User: A lone tyrosine is the only aromatic residue in this site, on a carrier domain-containing protein from Bacillaceae. The binder is an antibody Fv.

Target: MTFDQFRQLIADISHAPIEAIQEHSSFRDDIGIDSLQMVNLLVAVAEKTGVSLGNLTDSDDYVSPGNLYYALFGGN

Starting design: VH: QVQLVQSGAEVAKPGTSVKLSCKASGYTQTLVLMQWVKQRPGQGLEWIGTILPALDYIGYAQKFQGKATLTADKSSKTVYMHLSSLASEDSAVYYCARTPLVPSQGPEYWGQGTSVTVSS VL: DIVMTQSHLSMSTSLGDPVSITCKASQDISNKLAWYQQKPGQSPRRLIYSASSRAIGVPDRFTGSGAGTDFTFTISSVQAEDLAVYYCQQYYSDILTFGGGTKLEIK

Predicted structure:
Amino acid sequence: MTFDQFRQLIADISHAPIEAIQEHSSFRDDIGIDSLQMVNLLVAVAEKTGVSLGNLTDSDDYVSPGNLYYALFGGN
Amino acid sequence: QVQLVQSGAEVAKPGTSVKLSCKASGYTQTLVLMQWVKQRPGQGLEWIGTILPALDYIGYAQKFQGKATLTADKSSKTVYMHLSSLASEDSAVYYCARTPLVPSQGPEYWGQGTSVTVSS
Amino acid sequence: DIVMTQSHLSMSTSLGDPVSITCKASQDISNKLAWYQQKPGQSPRRLIYSASSRAIGVPDRFTGSGAGTDFTFTISSVQAEDLAVYYCQQYYSDILTFGGGTKLEIK
């Protein structure tokens, strides 16, 4: 999954404009994702890609799309 | 290995409150669903609620809204359940259980249970 | 809420015999069903998830089947240590519900 595909998935779940969804955007403050939407995002990513959610070991992983994408895909 | 260790037995008077704890260990991932389940003597299992500390998600069964309050300390991997306005029907064993978010499987690891006895 | 119904409160069987326990959901839950064993004085133990998948370390005499609304849990040859209450539980909804339990008694 590319970062642009990941951004589109975030847009689909959050209903936020794609322009608000950047590497350093805050999920809570800039994009407006709530807890349930974040759960739905993580489930969708795991189902579409087979990526392990076990690498999410840092509370900062959930702050921004860049942090989350790197935690999921950056350690290949 | 994953372990869930619950706080010790409680004896409380009607109208008071108690706070139960469940400390988890044996894993490093942050995306962990913690469940609370009630079992009265000789009765079945009853789900109270779920907390997902990493995402600040909390959900309750309707029966337990206002009765139970779930909180967490992320740094110590401890979740808590506060039971308010205790009555005789709150006398039960309370279990915490861990559920993976993906794949969805239902509660897989269970604590040893905490007995709460409400007596006058 | 999704109501889970176990029609038998208890069942009596002999060592070595097969036994089947049923569970019915009030709506289609796909395969999102687990079976738990609770021995006297112990915490519940998950035996089956996804209706038919055996949890790690669970003996193969324990099997599950079904989908949708009708589910069956089977012990092919009952052992003495199988004395317990067995619960079904749905996780199709984020509001989890358990069946009332079926107590297995051994003659």

How do they fit together?

Model: That tyrosine, Y62, lies near a helical face running from S35 to E47 and a mostly looped stretch from G50 to D58. VH CDR-H1 meets that stretch and Y62, CDR-H2 covers the start of the helix, and CDR-H3 lies around V43. Numbering is sequential along each chain, and residues without a VH or VL label are the target's. Every structure and effect on binding here comes from a model's predictions, with nothing measured. Each candidate is compared with the template, the best design so far.

User: What does VH T28S do?

Model: It is predicted to be harmless, and the template stays. The threonine in CDR-H1 only grazes T57, while serine sits against it more steadily, with no evident benefit.

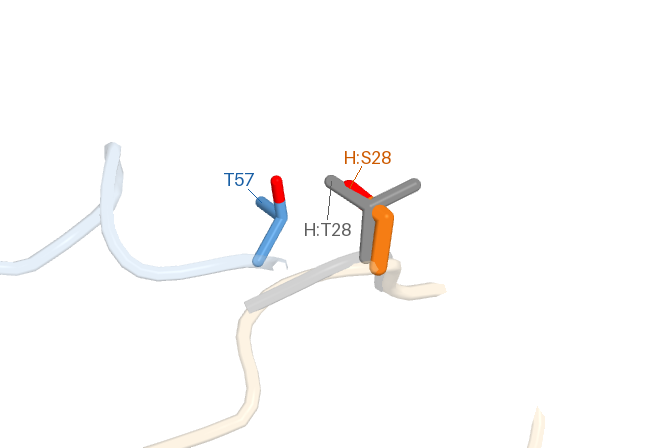
VH T28S beside T57, with the old side chain gray, the new one orange and target residues blue, as in all the close-ups. Only one of the repeated predictions is pictured each time, with dashes for its possible hydrogen bonds; some don't hold up in repeat predictions, and the text doesn't count them.

User: And VH T28I?

Model: The predicted effect is neutral, so it is not kept. Isoleucine makes no lasting contact. VH T30 loses its backbone-to-backbone hydrogen bond with L56 and its bond to Y62, and VH Q29 leaves G54. Meanwhile VH Y57 reaches L36 and VH L101 reaches L42, which may compensate.

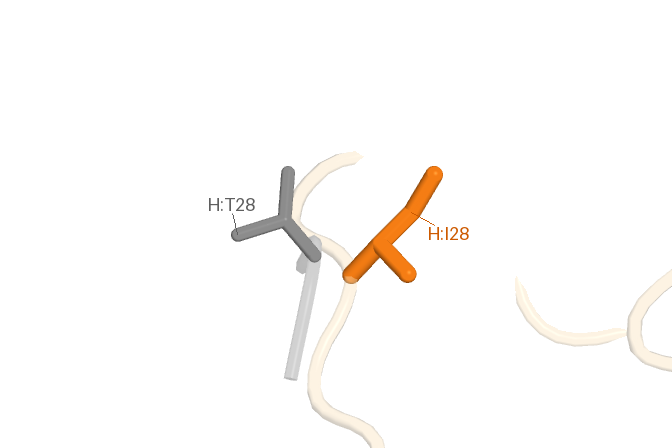
VH T28I, with the old binder laid onto the new pose and no target residue near enough to draw.

User: What about VH Q29E?

Model: This candidate is about as likely to bind as the template, by the model, and is set aside. Glutamine rests against G54, whereas the similarly sized but charged glutamate only brushes G54 and L56. That contact seems to matter little.

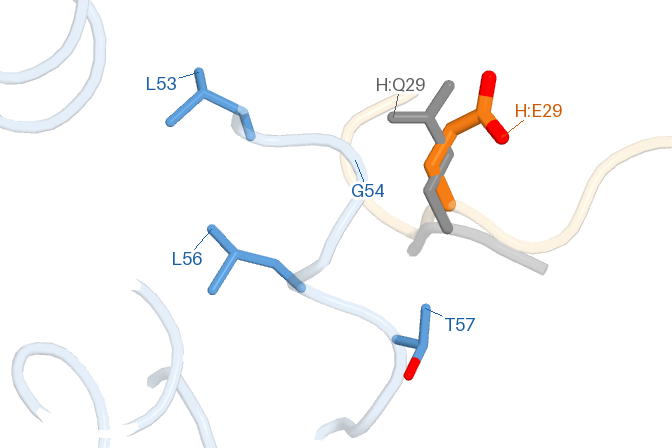
VH Q29E with L53, G54, L56 and T57.

User: How does VH T30S fare?

Model: It is predicted to be harmless and leaves the template unchanged. Threonine hydrogen-bonds to the L56 backbone and Y62 and touches T57 and D58. Serine keeps only its side-chain bond to L56 and the T57 contact. VH Q29 also leaves G54 and VH A54 leaves Y62, while VH L101 gains L42. The full polar network appears dispensable.

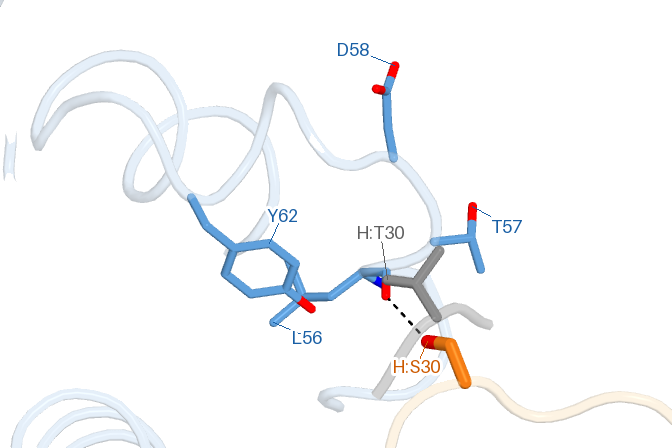
VH T30S with L56, T57, D58 and Y62.

User: What happens with VH T28L/L31I/L101T?

Model: The predicted effect is strongly negative, and the candidate is dropped. The model cannot place it reliably, so only the old contacts offer clues. VH L31 sits among L42, L53 and Y62, and VH L101 in CDR-H3 meets V43. A smaller, polar threonine could suit that greasy helix poorly, but no single mutation can be blamed.

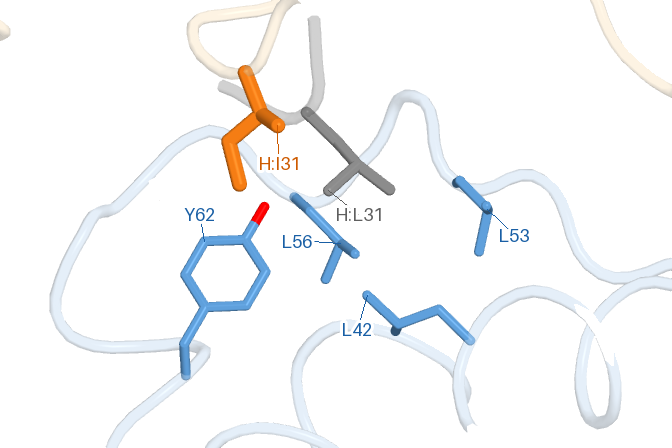
VH L31I, laid onto the template's pose, with L42, L53, L56 and Y62.

User: And VH T28I/L52F/L55I?

Model: This combination is predicted to be very harmful and is discarded, with no dependable binding mode. VH T28I was tolerated alone, which points toward CDR-H2. There VH L52 skims V39, while VH L55 lies against M38, V39 and Y62 and its backbone hydrogen-bonds to S35. Either the added ring or the altered branching might spoil the fit.

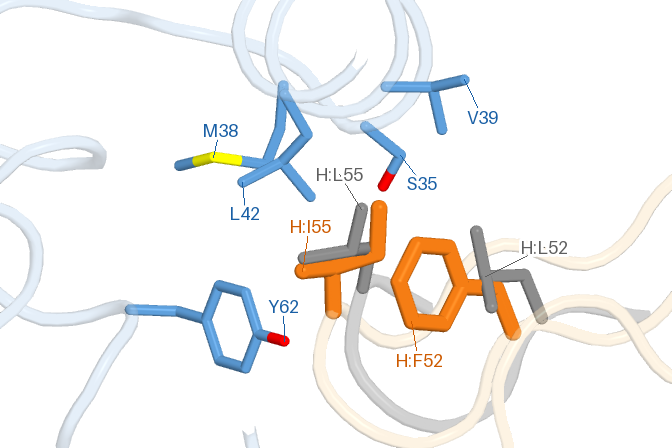
VH L55I and L52F with S35, M38, V39, L42 and Y62.

User: What does VH L55N do alone?

Model: It makes the design far less likely to bind, by the model, so leucine stays. No convincing complex emerges. Asparagine is close to leucine in size but puts a polar amide against M38, V39 and Y62, a patch that probably needs a hydrophobic partner.

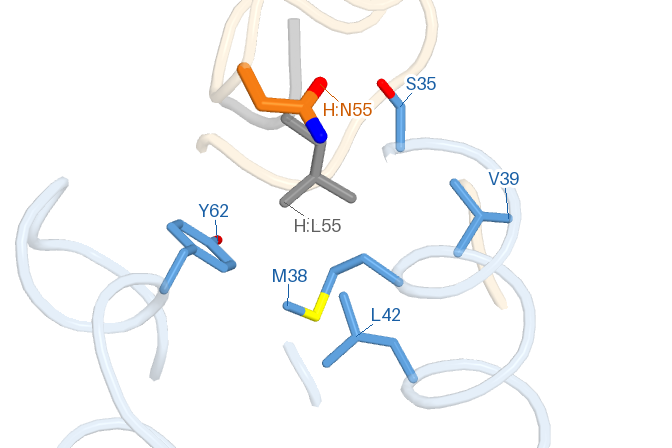
VH L55N, laid onto the template's pose, with S35, M38, V39, L42 and Y62.

User: How about VH V102L?

Model: The predicted effect is neutral, and the template holds. Valine touches V43, A46 and L53. Leucine keeps V43 and L53, and neighboring VH L101 shifts from V43 to V39. This looks like an even exchange of hydrophobic contacts.

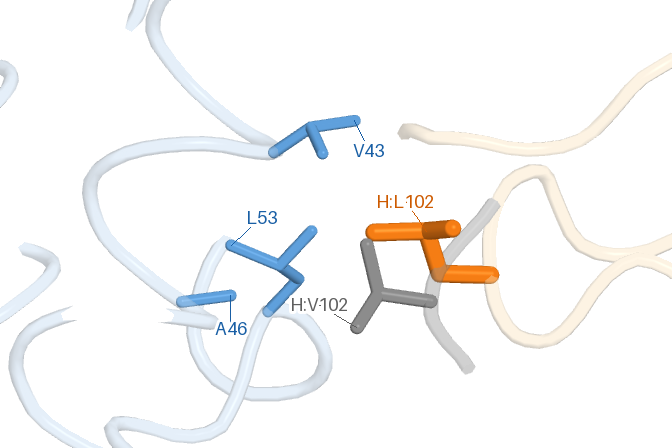
VH V102L with V43, A46 and L53.

User: What comes of VH L55Y/D56P/Y57R?

Model: They are predicted to be severely harmful together and are not kept. The binder's position becomes uncertain. Tyrosine enlarges the side chain facing M38, V39 and Y62, proline constrains the loop where aspartate grazed S35, and arginine replaces a ring resting on S35. Any of these could be responsible.

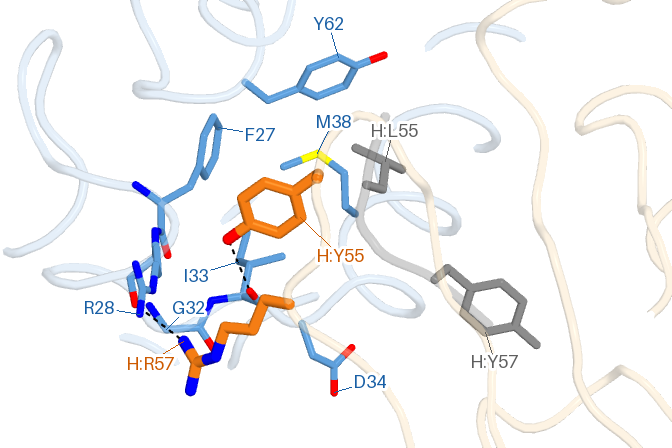
VH L55Y and Y57R with F27, R28, G32, I33, D34, M38 and Y62.

User: What about VL D94M?

Model: The predicted effect is positive, and this candidate becomes the template. The aspartate in CDR-L3 has no stable partner on the target, but methionine reaches V39. The gain may come from that contact, from removing a charge near a hydrophobic surface, or both.

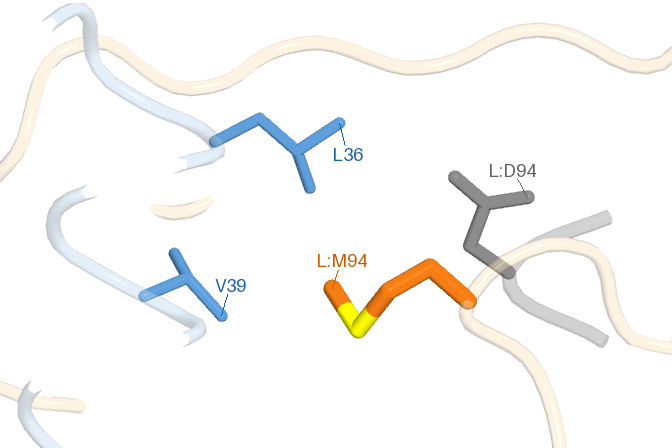
VL D94M with L36 and V39.

User: And VH L55W?

Model: It is far less likely to bind, by the model, which finds no trustworthy arrangement, so leucine remains. Tryptophan is hydrophobic but probably too bulky for the space by M38, V39 and Y62. Taken with asparagine, this suggests that both shape and nonpolar character matter.

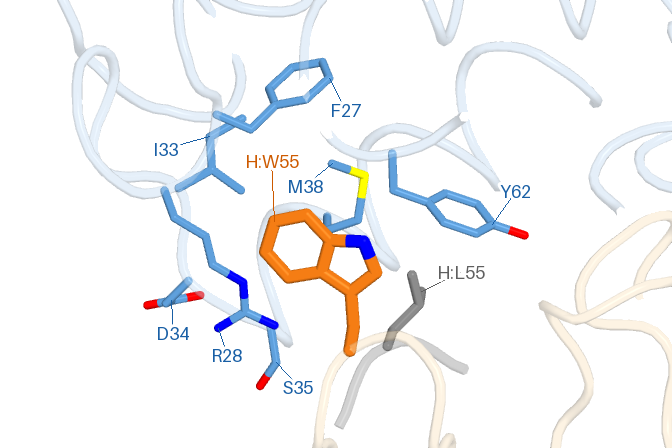
VH L55W with F27, R28, I33, D34, S35, M38 and Y62.

User: What does VH L31I/P107E with VL S53N do?

Model: The predicted effect is strongly positive, and all three mutations enter the template. VH I31 touches L42, L53, L56 and Y62, just as leucine does in the outgoing template. Neither VH 107 nor VL 53 engages the target before or after.

The contacts change in CDR-H3. VH Q105 now hydrogen-bonds to the V51 backbone and leans on S52, while VH L101 gains L53 and VH V102 loosens from V43 and L53. Replacing proline may let the loop resettle, but no mutation is isolated. Isoleucine at VH 31, part of an earlier unfavorable combination, is evidently acceptable in this one.

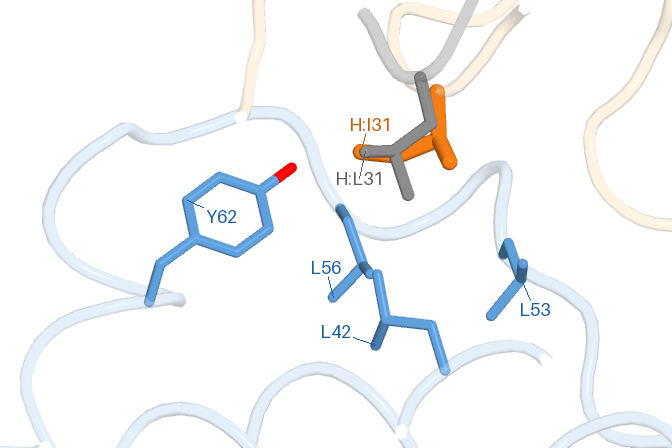
VH L31I with L42, L53, L56 and Y62.

User: How does VH L52M/L101M/V102I compare?

Model: It is predicted to be harmful, so the template stands. VH M52 meets V39 more firmly, VH M101 keeps leucine's contacts with V39, L42, V43 and L53, and VH I102 closes in on V43, A46 and L53. VH Y57 does lose V39, but the contacts do not readily explain the decline.

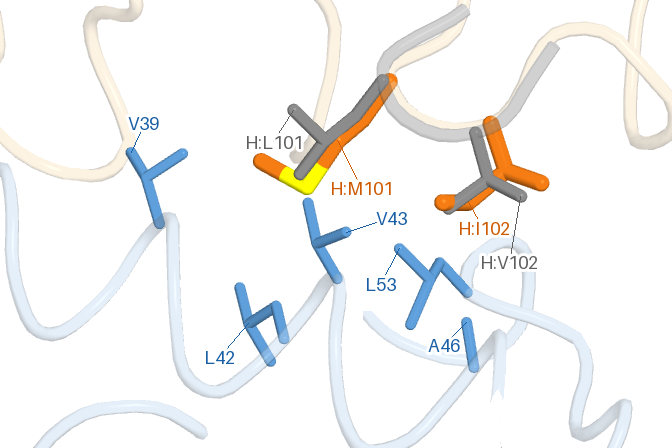
VH L101M and V102I with V39, L42, V43, A46 and L53.

User: What about VH Q29E on this template?

Model: It is again predicted to be harmless and is not adopted. Glutamate rests on G54 as glutamine does. VH T30 regains its backbone bond with L56, and both it and VH A54 touch Y62, without a clear advantage.

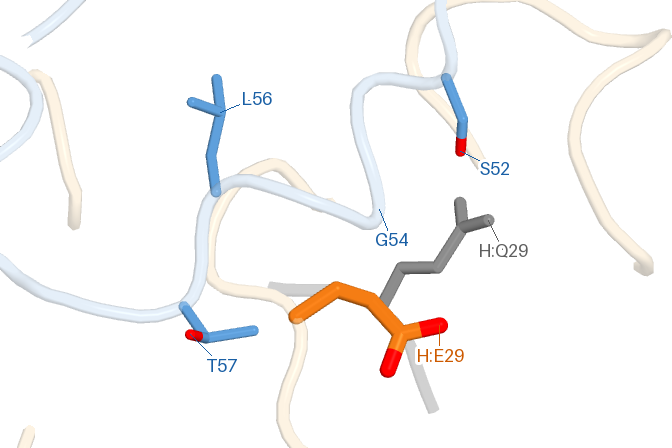
VH Q29E with S52, G54, L56 and T57.

User: And VH T30L?

Model: This candidate is more likely to bind, by the model, and takes over as the template. Threonine's hydrogen bond to the L56 backbone gives way to leucine lying across L56, T57, D58 and Y62. The VH A54 backbone gains a hydrogen bond to Y62, while VH I31 loses touch with that ring. Broader nonpolar coverage seems to be worth more here than the hydroxyl of threonine or serine.

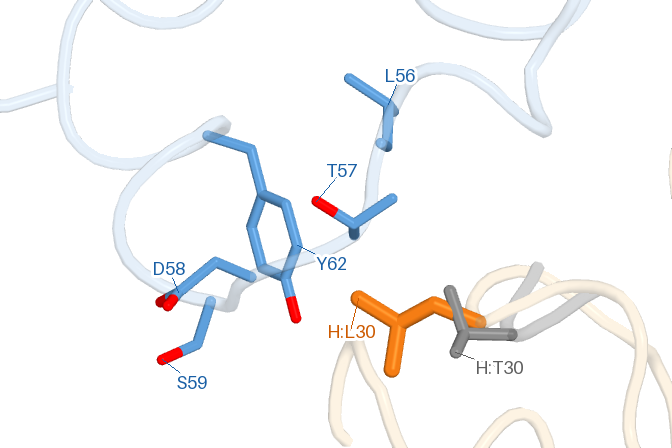
VH T30L with L56, T57, D58, S59 and Y62.

User: What happens with VH L101N?

Model: Its predicted effect is sharply negative, and leucine is retained. The model no longer settles on a complex. Leucine sits among V39, V43 and L53, whose side chains offer an amide no hydrogen bonds. This fits the suspicion about threonine here, without proving it.

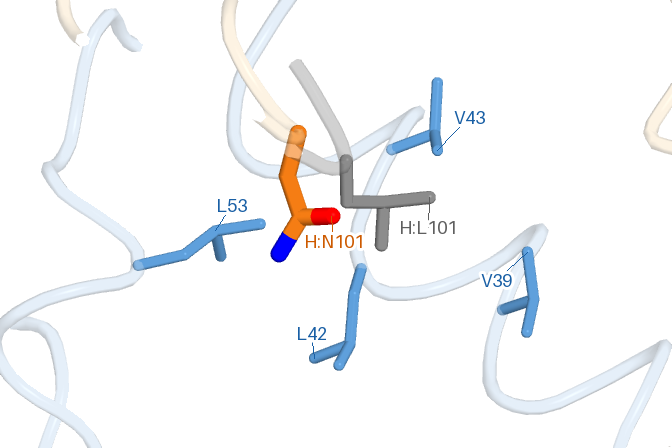
VH L101N, laid onto the template's pose, with V39, L42, V43 and L53.

User: How about VL M94V?

Model: It is predicted to be harmless, and methionine stays. Methionine now covers L36 and V39, whereas valine only just reaches L36. Since that loss costs little, the earlier gain may owe more to removing aspartate than to methionine's reach.

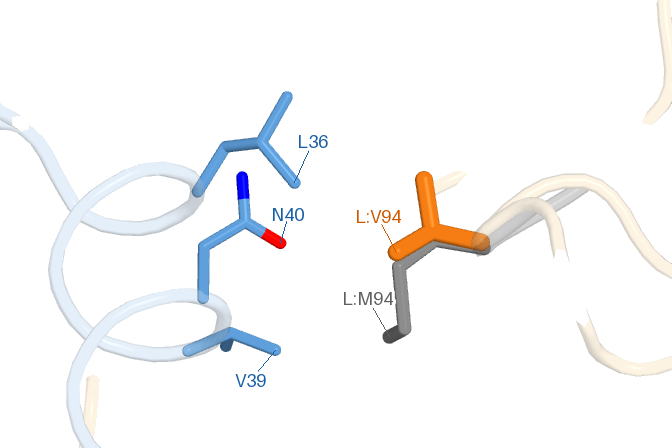
VL M94V with L36, V39 and N40.

User: And VH Y57G?

Model: The design becomes less likely to bind, by the model, so tyrosine stays. Its ring spans S35, L36 and V39, while glycine merely skims S35, and VL M94 loses L36 and V39 too. New backbone bonds to S35 from VH L55 and VH D56, and a restored contact between VH I31 and Y62, apparently cannot make up for uncovering this end of the helix.

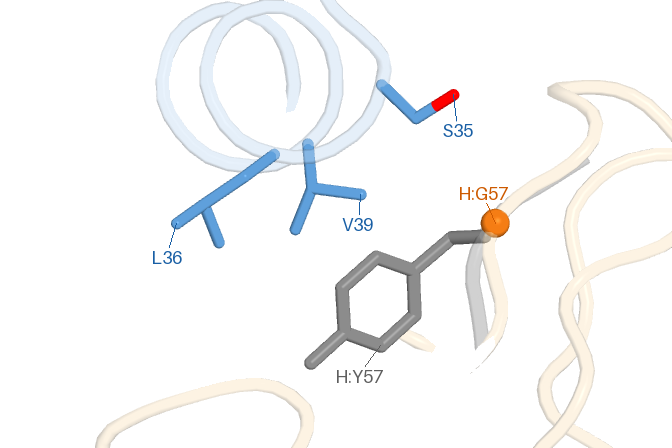
VH Y57G with S35, L36 and V39.

User: Which design is best overall?

Model: The one with VH T30L/L31I/P107E and VL S53N/D94M. It is far more likely to bind than the start, by the model, and its predicted interface is confident.

Final design: VH: QVQLVQSGAEVAKPGTSVKLSCKASGYTQLIVLMQWVKQRPGQGLEWIGTILPALDYIGYAQKFQGKATLTADKSSKTVYMHLSSLASEDSAVYYCARTPLVPSQGEEYWGQGTSVTVSS VL: DIVMTQSHLSMSTSLGDPVSITCKASQDISNKLAWYQQKPGQSPRRLIYSASNRAIGVPDRFTGSGAGTDFTFTISSVQAEDLAVYYCQQYYSMILTFGGGTKLEIK

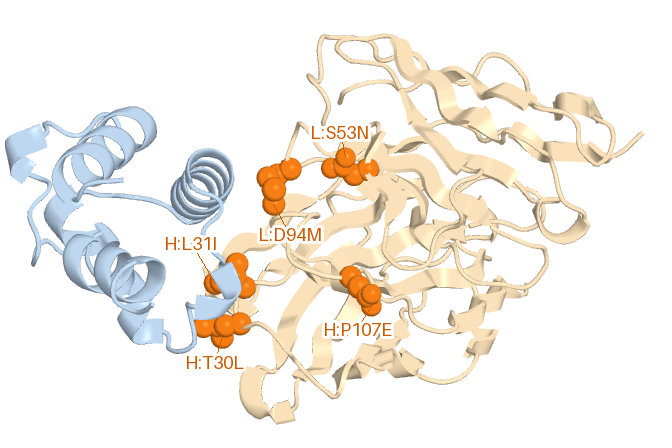
The whole final complex, with the target pale blue, the binder pale orange and side chains that differ from the start as orange spheres.

User: What does this target want from a binder?

Model: The predictions favor well-fitted hydrophobic side chains along the helix and around Y62. That means leucine at VH 55 against M38, V39 and Y62, and leucine at VH 101 against V39, V43 and L53. They also favor tyrosine at VH 57 over S35, L36 and V39, leucine at VH 30 across L56 to D58 and Y62, and methionine or valine at VL 94. VH I31, against L42 and L56, is favored as part of a set with VH E107 and VL N53.

Polar contacts complete the modelled interface: the VH A54 backbone bonds to Y62, VH Q105 bonds to the V51 and L53 backbone, and VL K32 forms a salt bridge with E47. None is tested alone. VH 28, 29 and 102 tolerate the single mutations tried.

The predictions argue against asparagine at VH 55 or 101, tryptophan at VH 55, glycine at VH 57 and aspartate at VL 94.